Engineer: What is the target?

Analyst: It is a TlpA family protein disulfide reductase from Myxococcia, possibly just one domain of it. The binder is a nanobody.

Engineer: These are the sequences, each numbered sequentially, with no antibody scheme.

Target: MLLVILVHGLHAGWCTYCKQQAAGMEAMYQNYKQQGLRILLVLFEDEQGSSDHDKLLEYTCSYRDRYGMTFTLAIDPGAEVMDQFFRPTEAGTPLNMLLDKDMTIRFKLEGVIPETLEGNIEALLSEG

Starting nanobody: QVQLVESGGGLVQPGGRLRLSCAASGFTSEINLMQWYRQSPGTERELVAAIYTRDGLTDYGDSVKGRFTISRDNAKTTVYLEMNSLKPEDTATYYCSARIVVRAYWGRGTQVTVSS

Computed backbone of the complex, before any changes:
Amino acid sequence: MLLVILVHGLHAGWCTYCKQQAAGMEAMYQNYKQQGLRILLVLFEDEQGSSDHDKLLEYTCSYRDRYGMTFTLAIDPGAEVMDQFFRPTEAGTPLNMLLDKDMTIRFKLEGVIPETLEGNIEALLSEG
Amino acid sequence: QVQLVESGGGLVQPGGRLRLSCAASGFTSEINLMQWYRQSPGTERELVAAIYTRDGLTDYGDSVKGRFTISRDNAKTTVYLEMNSLKPEDTATYYCSARIVVRAYWGRGTQVTVSS
């Protein structure tokens, strides 16, 4: 098992800021994966707002291919599971959690991707 | 209590224009995103346009880029969809949606018919 730090993201197909994050996620993964970064990106609705399992799964595969993602993607139709995890407040998607090697949530980031995301990743990686 | 009311739909000829409005009321949490979707009978719902409420960033579906403009009233939680160069393919029920994080609220829709 190579998991040291997990970025756990929540995206939707209609989410413009999610797509902006998605465009940079593979490069970030490649930069840090040898230091132990792992990524799980979860989609909860397709571009048309559908949470139908088959439509969302098909969309998620196309999302992965569009952005060249080599890390793990999953679906959570309607965000039923992830909403409990994030307990988001006000900012909207994308949502990102950073978990340390003990699987403790260290950071929750909501909304427009902050320039601090990679800084937070580096800080967690340096704790080891 | 939360309510989204669309208006401004109607019958228009090809090449014409319409302005749709969506008035949001009764929301106690900040709406992050307002969207327009459309759906014709027998087809899947389609995202038309979106506007983020804090910074005003907009996005559009490919089929309407350059023809439709989403905007909002500075003093109100009302969003507008300006539809120009309308085509028969734009005929649909148009729905307003408001997003608070992952949760969506929907209006009843307003009909737009583009026909000669």
């Amino acid at each position: 098992m190579l998991l040291v730090i997990l970025v756990h993201g929540l995206h939707a197909g209609w989410c413009t800021y999610c797509k902006q994050q998605a465009a940079g996620m593979e490069a970030m993964y490649q930069n840090y994966k040898q230091q132990g970064l792992r990524i799980l990106l979860v989609l909860f609705e397709d571009e048309q707002g559908s949470s139908d399992h088959d439509k969302l799964l098909e969309y998620t595969c196309s999302y992965r291919d569009r952005y060249g993602m080599t890390f793990t993607l999953a679906i959570d139709p309607g965000a039923e599971v992830m909403d409990q995890f994030f307990r988001p407040t006000e900012a909207g998607t994308p949502l990102n959690m950073l978990l340390d090697k003990d699987m403790t949530i260290r950071f929750k980031l909501e909304g427009v991707i902050p320039e601090t995301l990679e800084g937070n990743i580096e800080a967690l990686l340096s704790e080891g | 209590q939360v309510q989204l009311v669309e208006s401004g739909g109607g019958l228009v000829q090809p090449g014409g224009r319409l302005r749709l409005s969506c008035a949001a009321s009764g929301f106690t949490s900040e709406i992050n995103l307002m969207q327009w979707y459309r759906q014709s009978p027998g087809t899947e719902r389609e995202l038309v346009a979106a506007i983020y409420t804090r910074d005003g960033l907009t996005d559009y579906g490919d089929s309407v880029k350059g023809r439709f403009t989403i905007s909002r009233d500075n003093a109100k939680t009302t969003v507008y969809l300006e539809m120009n160069s309308l085509k028969p393919e734009d005929t649909a029920t148009y729905y307003c949606s408001a997003r608070i994080v992952v949760r969506a609220y929907w209006g009843r829709g307003t009909q737009v018919t583009v026909s000669s």

Where is the site?

Analyst: It spans the target's W14 to Y17, loop residues from F44 to S50, a helix at K55, and the stretch from G78 to T93, which includes the acidic D83 and E90. The structures and effects I describe all come from computation, not measurement.

Engineer: The first variant is E30W/V101R. The binder's E30, in CDR1, lies near the target's E90, and its V101, in CDR3, rests on the target's P88, G92 and L95. Is this a gain or a loss for binding?

Analyst: A predicted gain, so it becomes the template, the design that later variants build on and are compared with. W30 lies against E90, and R101 touches P88. Replacing two neighboring negative charges with a packing contact plausibly helps, but the substitutions come together, so neither can take the credit.

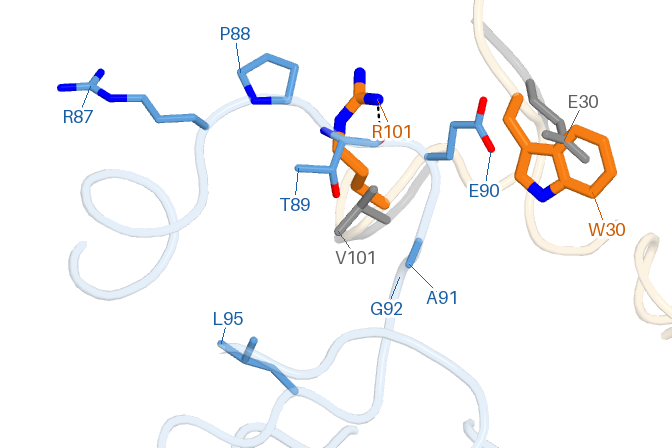
E30W/V101R near the target's P88, E90, G92 and L95, with old side chains gray, new ones orange and target residues blue. The close-ups each come from a single predicted structure, whose polar contacts are dashed; the discussion ignores those that don't recur across predictions.

Engineer: In CDR2, Y52 hydrogen-bonds to the backbone of the target's T16 and presses on T16 and Y17. Does Y52L reduce affinity?

Analyst: Yes, predicted affinity drops sharply. No reliable pose emerges, so I cannot describe new contacts. Leucine has neither the ring nor the hydroxyl, and either could matter.

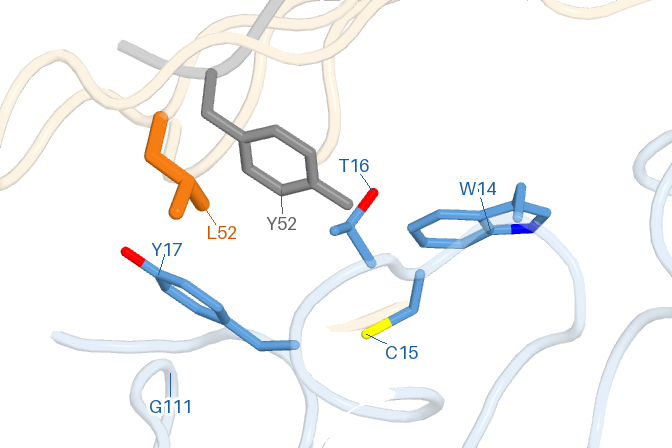
Y52L with the target's W14, C15, T16 and Y17.

Engineer: L57, also in CDR2, covers the target's T16 and Y17. Determine whether binding rises after L57E.

Analyst: No, it falls steeply in the prediction. E57 still meets Y17 but leaves T16. A carboxylate is costly to pull out of water, and probably covers this patch poorly compared with leucine.

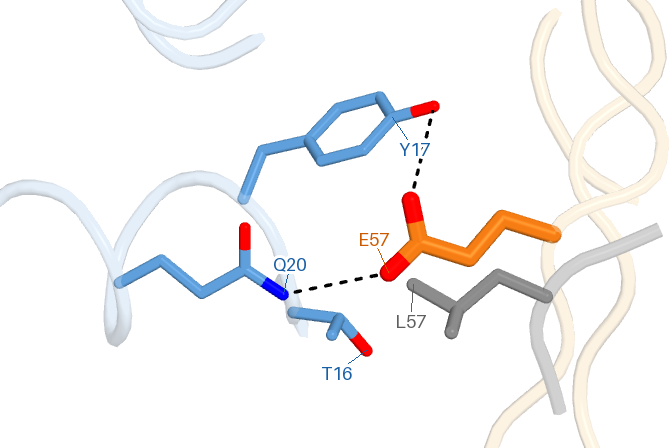
L57E beside the target's T16, Y17 and Q20.

Engineer: N32, in CDR1, only grazes the target's E90, A91 and G92 in the template. Is N32F a gain or a loss?

Analyst: The prediction is a gain, and F32 joins the template. Its ring lies against the target's W14, A91 and G92. Alanine and glycine leave room for a large flat side chain, which likely fills space that asparagine leaves open.

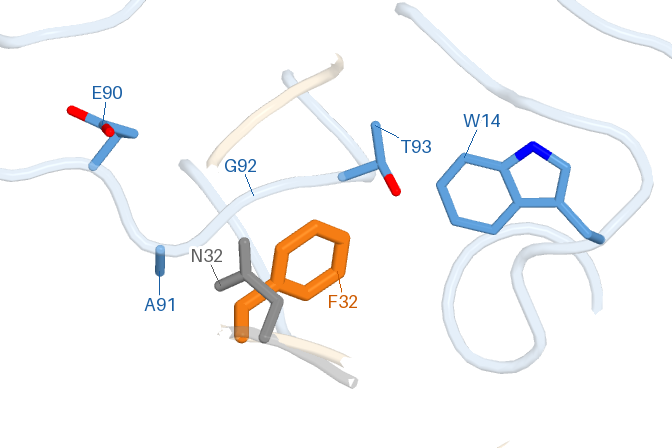
N32F with the target's W14, E90, A91, G92 and T93.

Engineer: Y52Q replaces the tyrosine that bonds to the target's T16 backbone and sits on T16 and Y17. Does it lower affinity?

Analyst: Yes, the expected decrease is large. Q52 keeps only the Y17 contact, and a new salt bridge from the binder's D59 to the target's K19 does not compensate. Being able to hydrogen-bond seems insufficient without tyrosine's reach and shape.

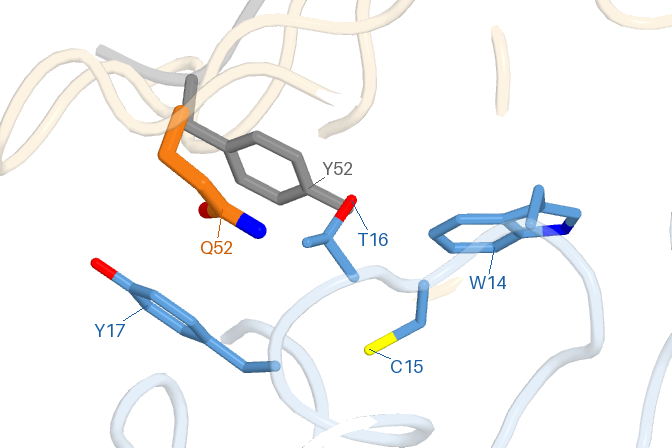
Y52Q next to the target's W14, C15, T16 and Y17.

Engineer: Y52R/D59N changes that tyrosine along with D59, another CDR2 residue hydrogen-bonded to the target's T16. Does binding rise?

Analyst: No, modelled binding falls a long way. R52 touches Y17 but bonds to the target's backbone at T93 and G111, while N59 merely brushes W14 and T16. The binder's W30 gains contacts, and its R103 loses a salt bridge to the target's D83. The weakened hold on T16 may be the cause, though the two substitutions cannot be separated.

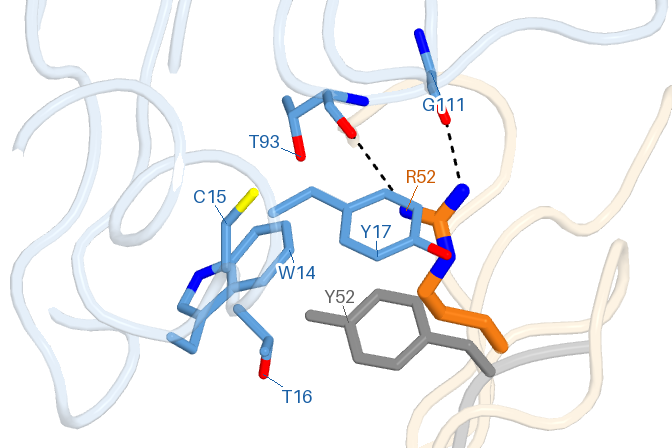
Y52R among the target's W14, T16, Y17, T93 and G111.

Engineer: L33, in CDR1, leans on the target's W14. Is L33E a gain or a loss?

Analyst: A large predicted loss. E33 turns to hydrogen-bond with the target's T16, while the binder's Y52 and D59 lose their own bonds to it. The glutamate appears to give up a hydrophobic contact only to compete for a partner that is already well served.

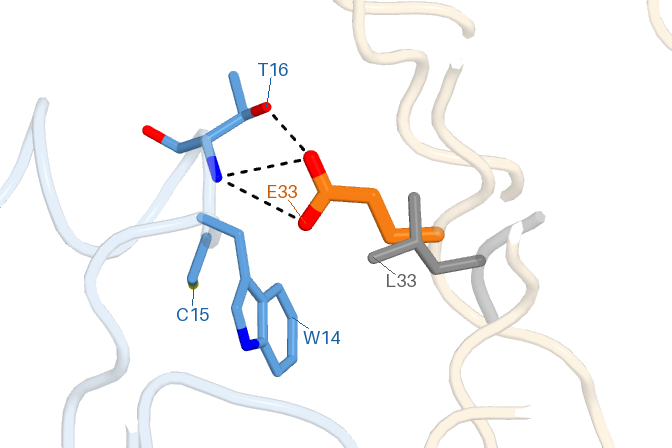
L33E near the target's W14, C15 and T16.

Engineer: R54, in CDR2, lies against the target's V112. Does R54G reduce affinity?

Analyst: Yes, computed affinity decreases. G54 makes no lasting contact, and the binder's R103 loses its salt bridge to the target's D83. Glycine removes packing surface and may loosen the loop.

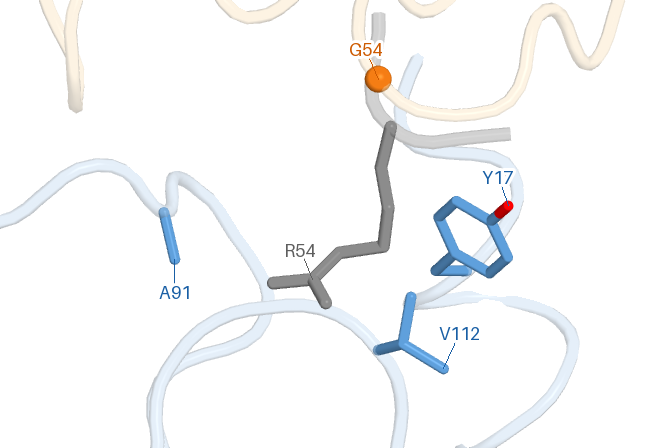
R54G with the target's Y17, A91 and V112.

Engineer: In CDR2, D55 hydrogen-bonds to the target's Y17, and D59 to its T16. Determine whether binding rises with D55W/D59Q.

Analyst: No, it is predicted to fall heavily. W55 rests on Y17 and the target's V112 without the hydrogen bond, while Q59 still bonds to T16. Added bulk may be a poor trade for that polar contact, but two negative charges also disappear, so the cause stays open.

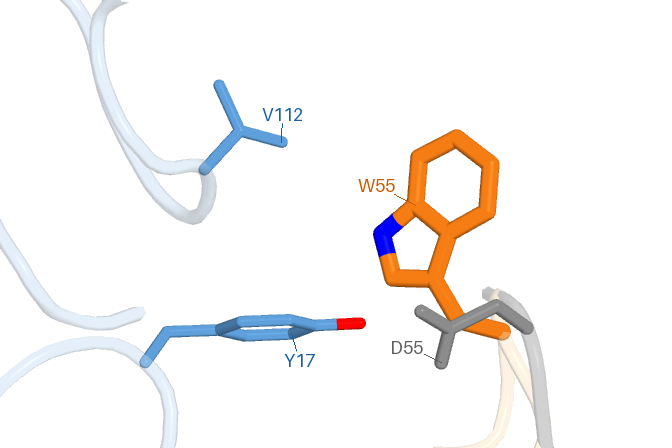
D55W beside the target's Y17 and V112.

Engineer: Y52V puts valine where tyrosine bonds to the target's T16 backbone and covers T16 and Y17. Gain or loss?

Analyst: A large loss, as modelled. V52 touches both residues but cannot make that bond. The binder's D59 also trades its T16 bond for a salt bridge to the target's K19, and its Q35 bonds to the target's W14 backbone. Taken with leucine and glutamine, this suggests the position needs ring and hydroxyl together.

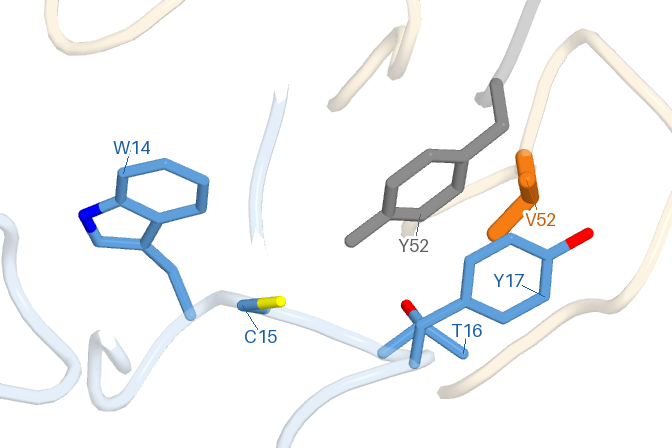
Y52V with the target's W14, C15, T16 and Y17.

Engineer: In the current template, R101 forms a salt bridge with the target's D83 and touches F86. Does R101G reduce affinity?

Analyst: No, predicted affinity holds about steady, and the template keeps R101. G101 makes a backbone-to-backbone hydrogen bond with the target's E90. That may offset the lost contacts, or the salt bridge may contribute little.

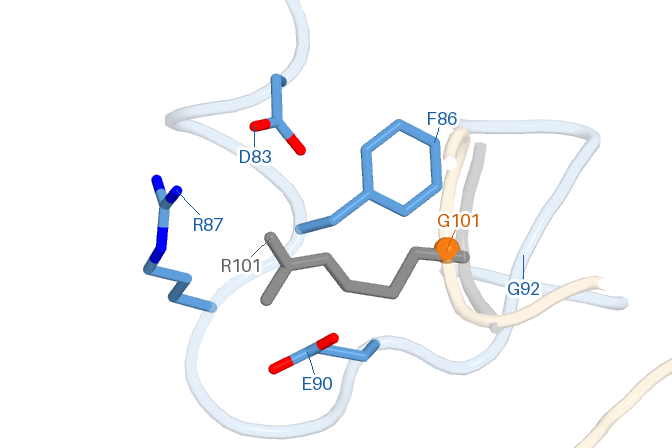
R101G near the target's D83, F86, R87, E90 and G92.

Engineer: F32 sits on the target's W14, A91 and G92. R99, in CDR3, also sits on W14 and pairs with the target's E45. Does binding rise after F32M/R99S?

Analyst: No, the prediction falls sharply and gives no trustworthy pose. Two contacts with W14 change at once and the charge facing E45 goes. Any of these could be responsible.

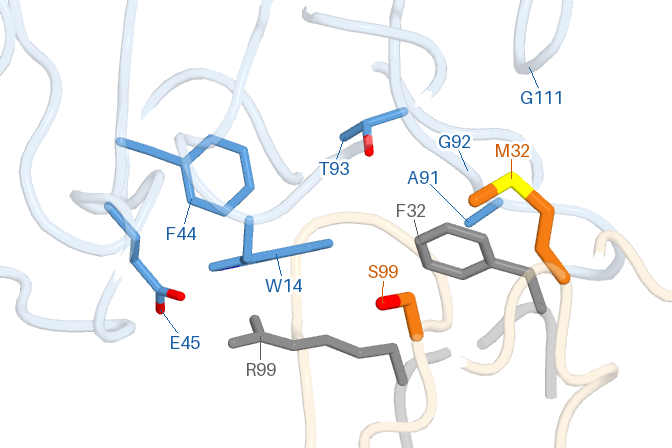
F32M/R99S with the target's W14, F44, E45, A91 and G92.

Engineer: V102, in CDR3, touches the target's F44, A79, D83 and F86. Is V102A a gain or a loss?

Analyst: A computed gain, and A102 enters the template. It keeps the F44 contact, and its backbone hydrogen-bonds to D83. The binder's R103 now lies against D83 and bonds to the target's G78 backbone, and W30 settles on the target's E90. A smaller side chain probably lets the loop seat more closely.

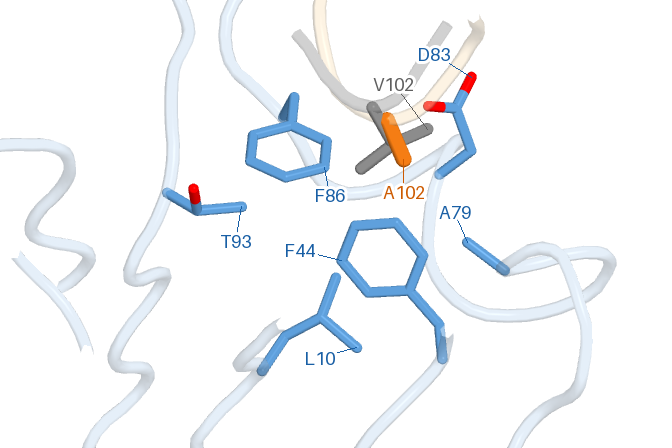
V102A among the target's F44, A79, D83, F86 and T93.

Engineer: A102 now has that F44 contact and the backbone bond to D83. Does A102N reduce affinity?

Analyst: Yes, expected affinity drops greatly. N102 touches the target's F44 and G92 and bonds to its T93 backbone, but the D83 bond goes, and the binder's W30, R101 and R103 each lose packing. Alanine outdoes both valine and asparagine, which suggests a tight space that is especially ill-suited to a polar group.

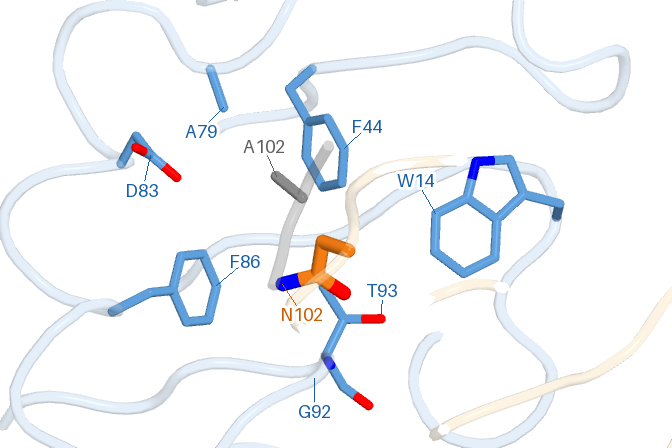
A102N with the target's F44, D83, F86, G92 and T93.

Engineer: Q35, in CDR1, only just reaches the target's W14. Determine whether binding rises after Q35V.

Analyst: No, predicted binding falls steeply, with no dependable pose. So faint a contact does not explain that. Glutamine might support neighboring binder residues, but this is conjecture.

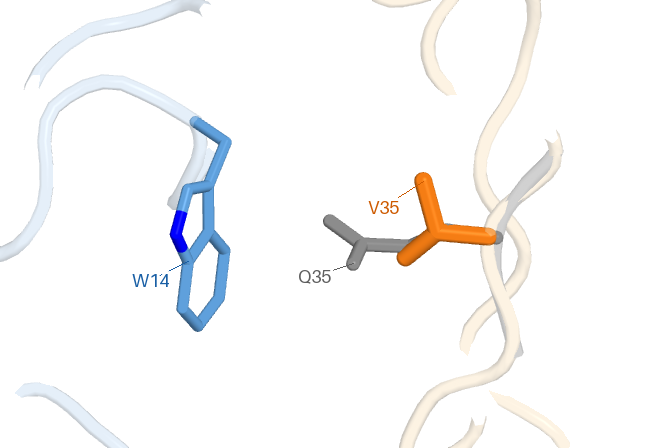
Q35V laid onto the earlier design's pose, beside the target's W14.

Engineer: R54 now sits near the like-charged R87 of the target. R101 pairs with the target's D83 and also touches F86 and A91. Is R54K/R101N a gain or a loss?

Analyst: A large modelled loss. K54 has no stable contact, and N101 keeps only F86. The binder's F32 shifts from the target's Y17 and T93 toward W14, and R103 loses its G78 bond. Earlier, glycine is tolerated at 101 and costly at 54, but that is on another template, so I cannot assign the blame.

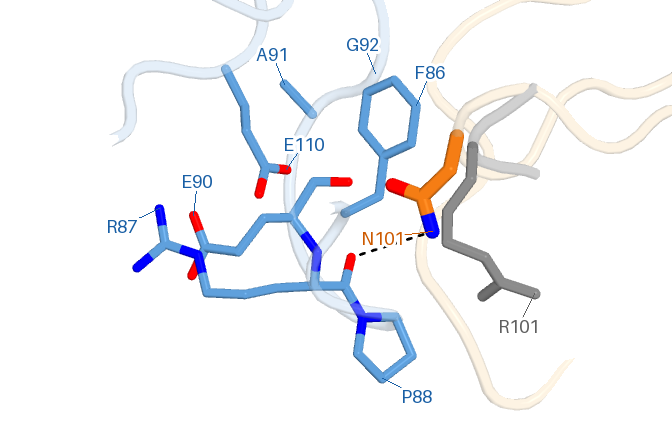
R101N near the target's F86, R87, E90, A91 and G92.

Engineer: W30 lies across the target's E90 and A91. Does W30K reduce affinity?

Analyst: Yes, it decreases in the prediction. K30 only skims the target's T89 and forms no salt bridge with E90. F32 shifts too, and R103 loses its G78 bond and its packing on D83. A broad ring seems to serve this loop better than an opposite charge does.

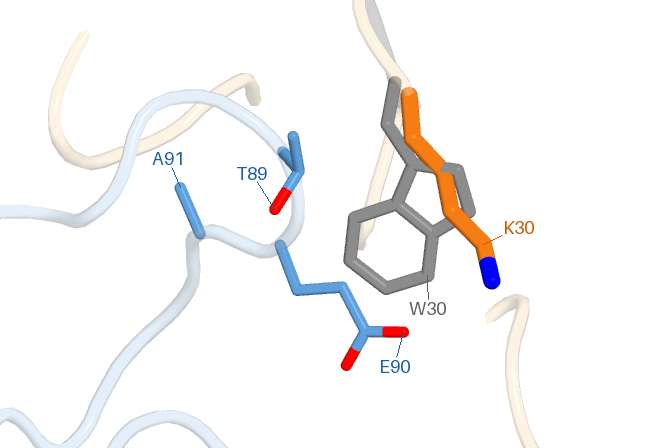
W30K with the target's T89, E90 and A91.

Engineer: Which design comes out best overall?

Analyst: The one carrying E30W/N32F/V101R/V102A. It is predicted to bind far better than the start, with a confidently modelled interface.

Its sequence is: QVQLVESGGGLVQPGGRLRLSCAASGFTSWIFLMQWYRQSPGTERELVAAIYTRDGLTDYGDSVKGRFTISRDNAKTTVYLEMNSLKPEDTATYYCSARIRARAYWGRGTQVTVSS

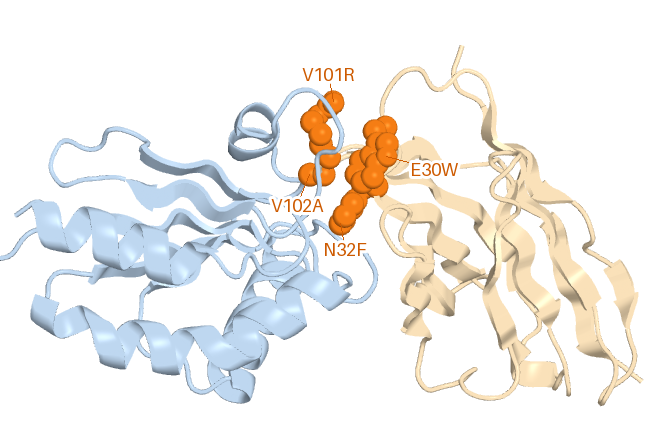
The whole final complex, with the target pale blue, the binder pale orange and side chains that differ from the start as orange spheres.

Engineer: What does this target want from a binder?

Analyst: The predictions favor a precise fit around the target's W14, T16 and Y17. On the binder, that means tyrosine at 52, hydrophobic leucines at 33 and 57, and keeping Q35 and R54. D55, D59 and R99 are also worth keeping for their polar contacts, although they change only in double variants.

They favor aromatic rings at binder positions 30 and 32 against the target's E90 to T93, and a small alanine at 102 against its F44, with R103 beside its D83. Position 101 looks more forgiving, accepting arginine or glycine. The binder's framework residues Y37, E44, R45 and L47 contact the target's W14, Q48, G49 and K55, but remain untested.

They disfavor replacing Y52, putting acids at 33 or 57, lysine at 30, and larger or polar side chains at 102. A new hydrogen bond or salt bridge is no assurance of a predicted gain when it displaces contacts already in place.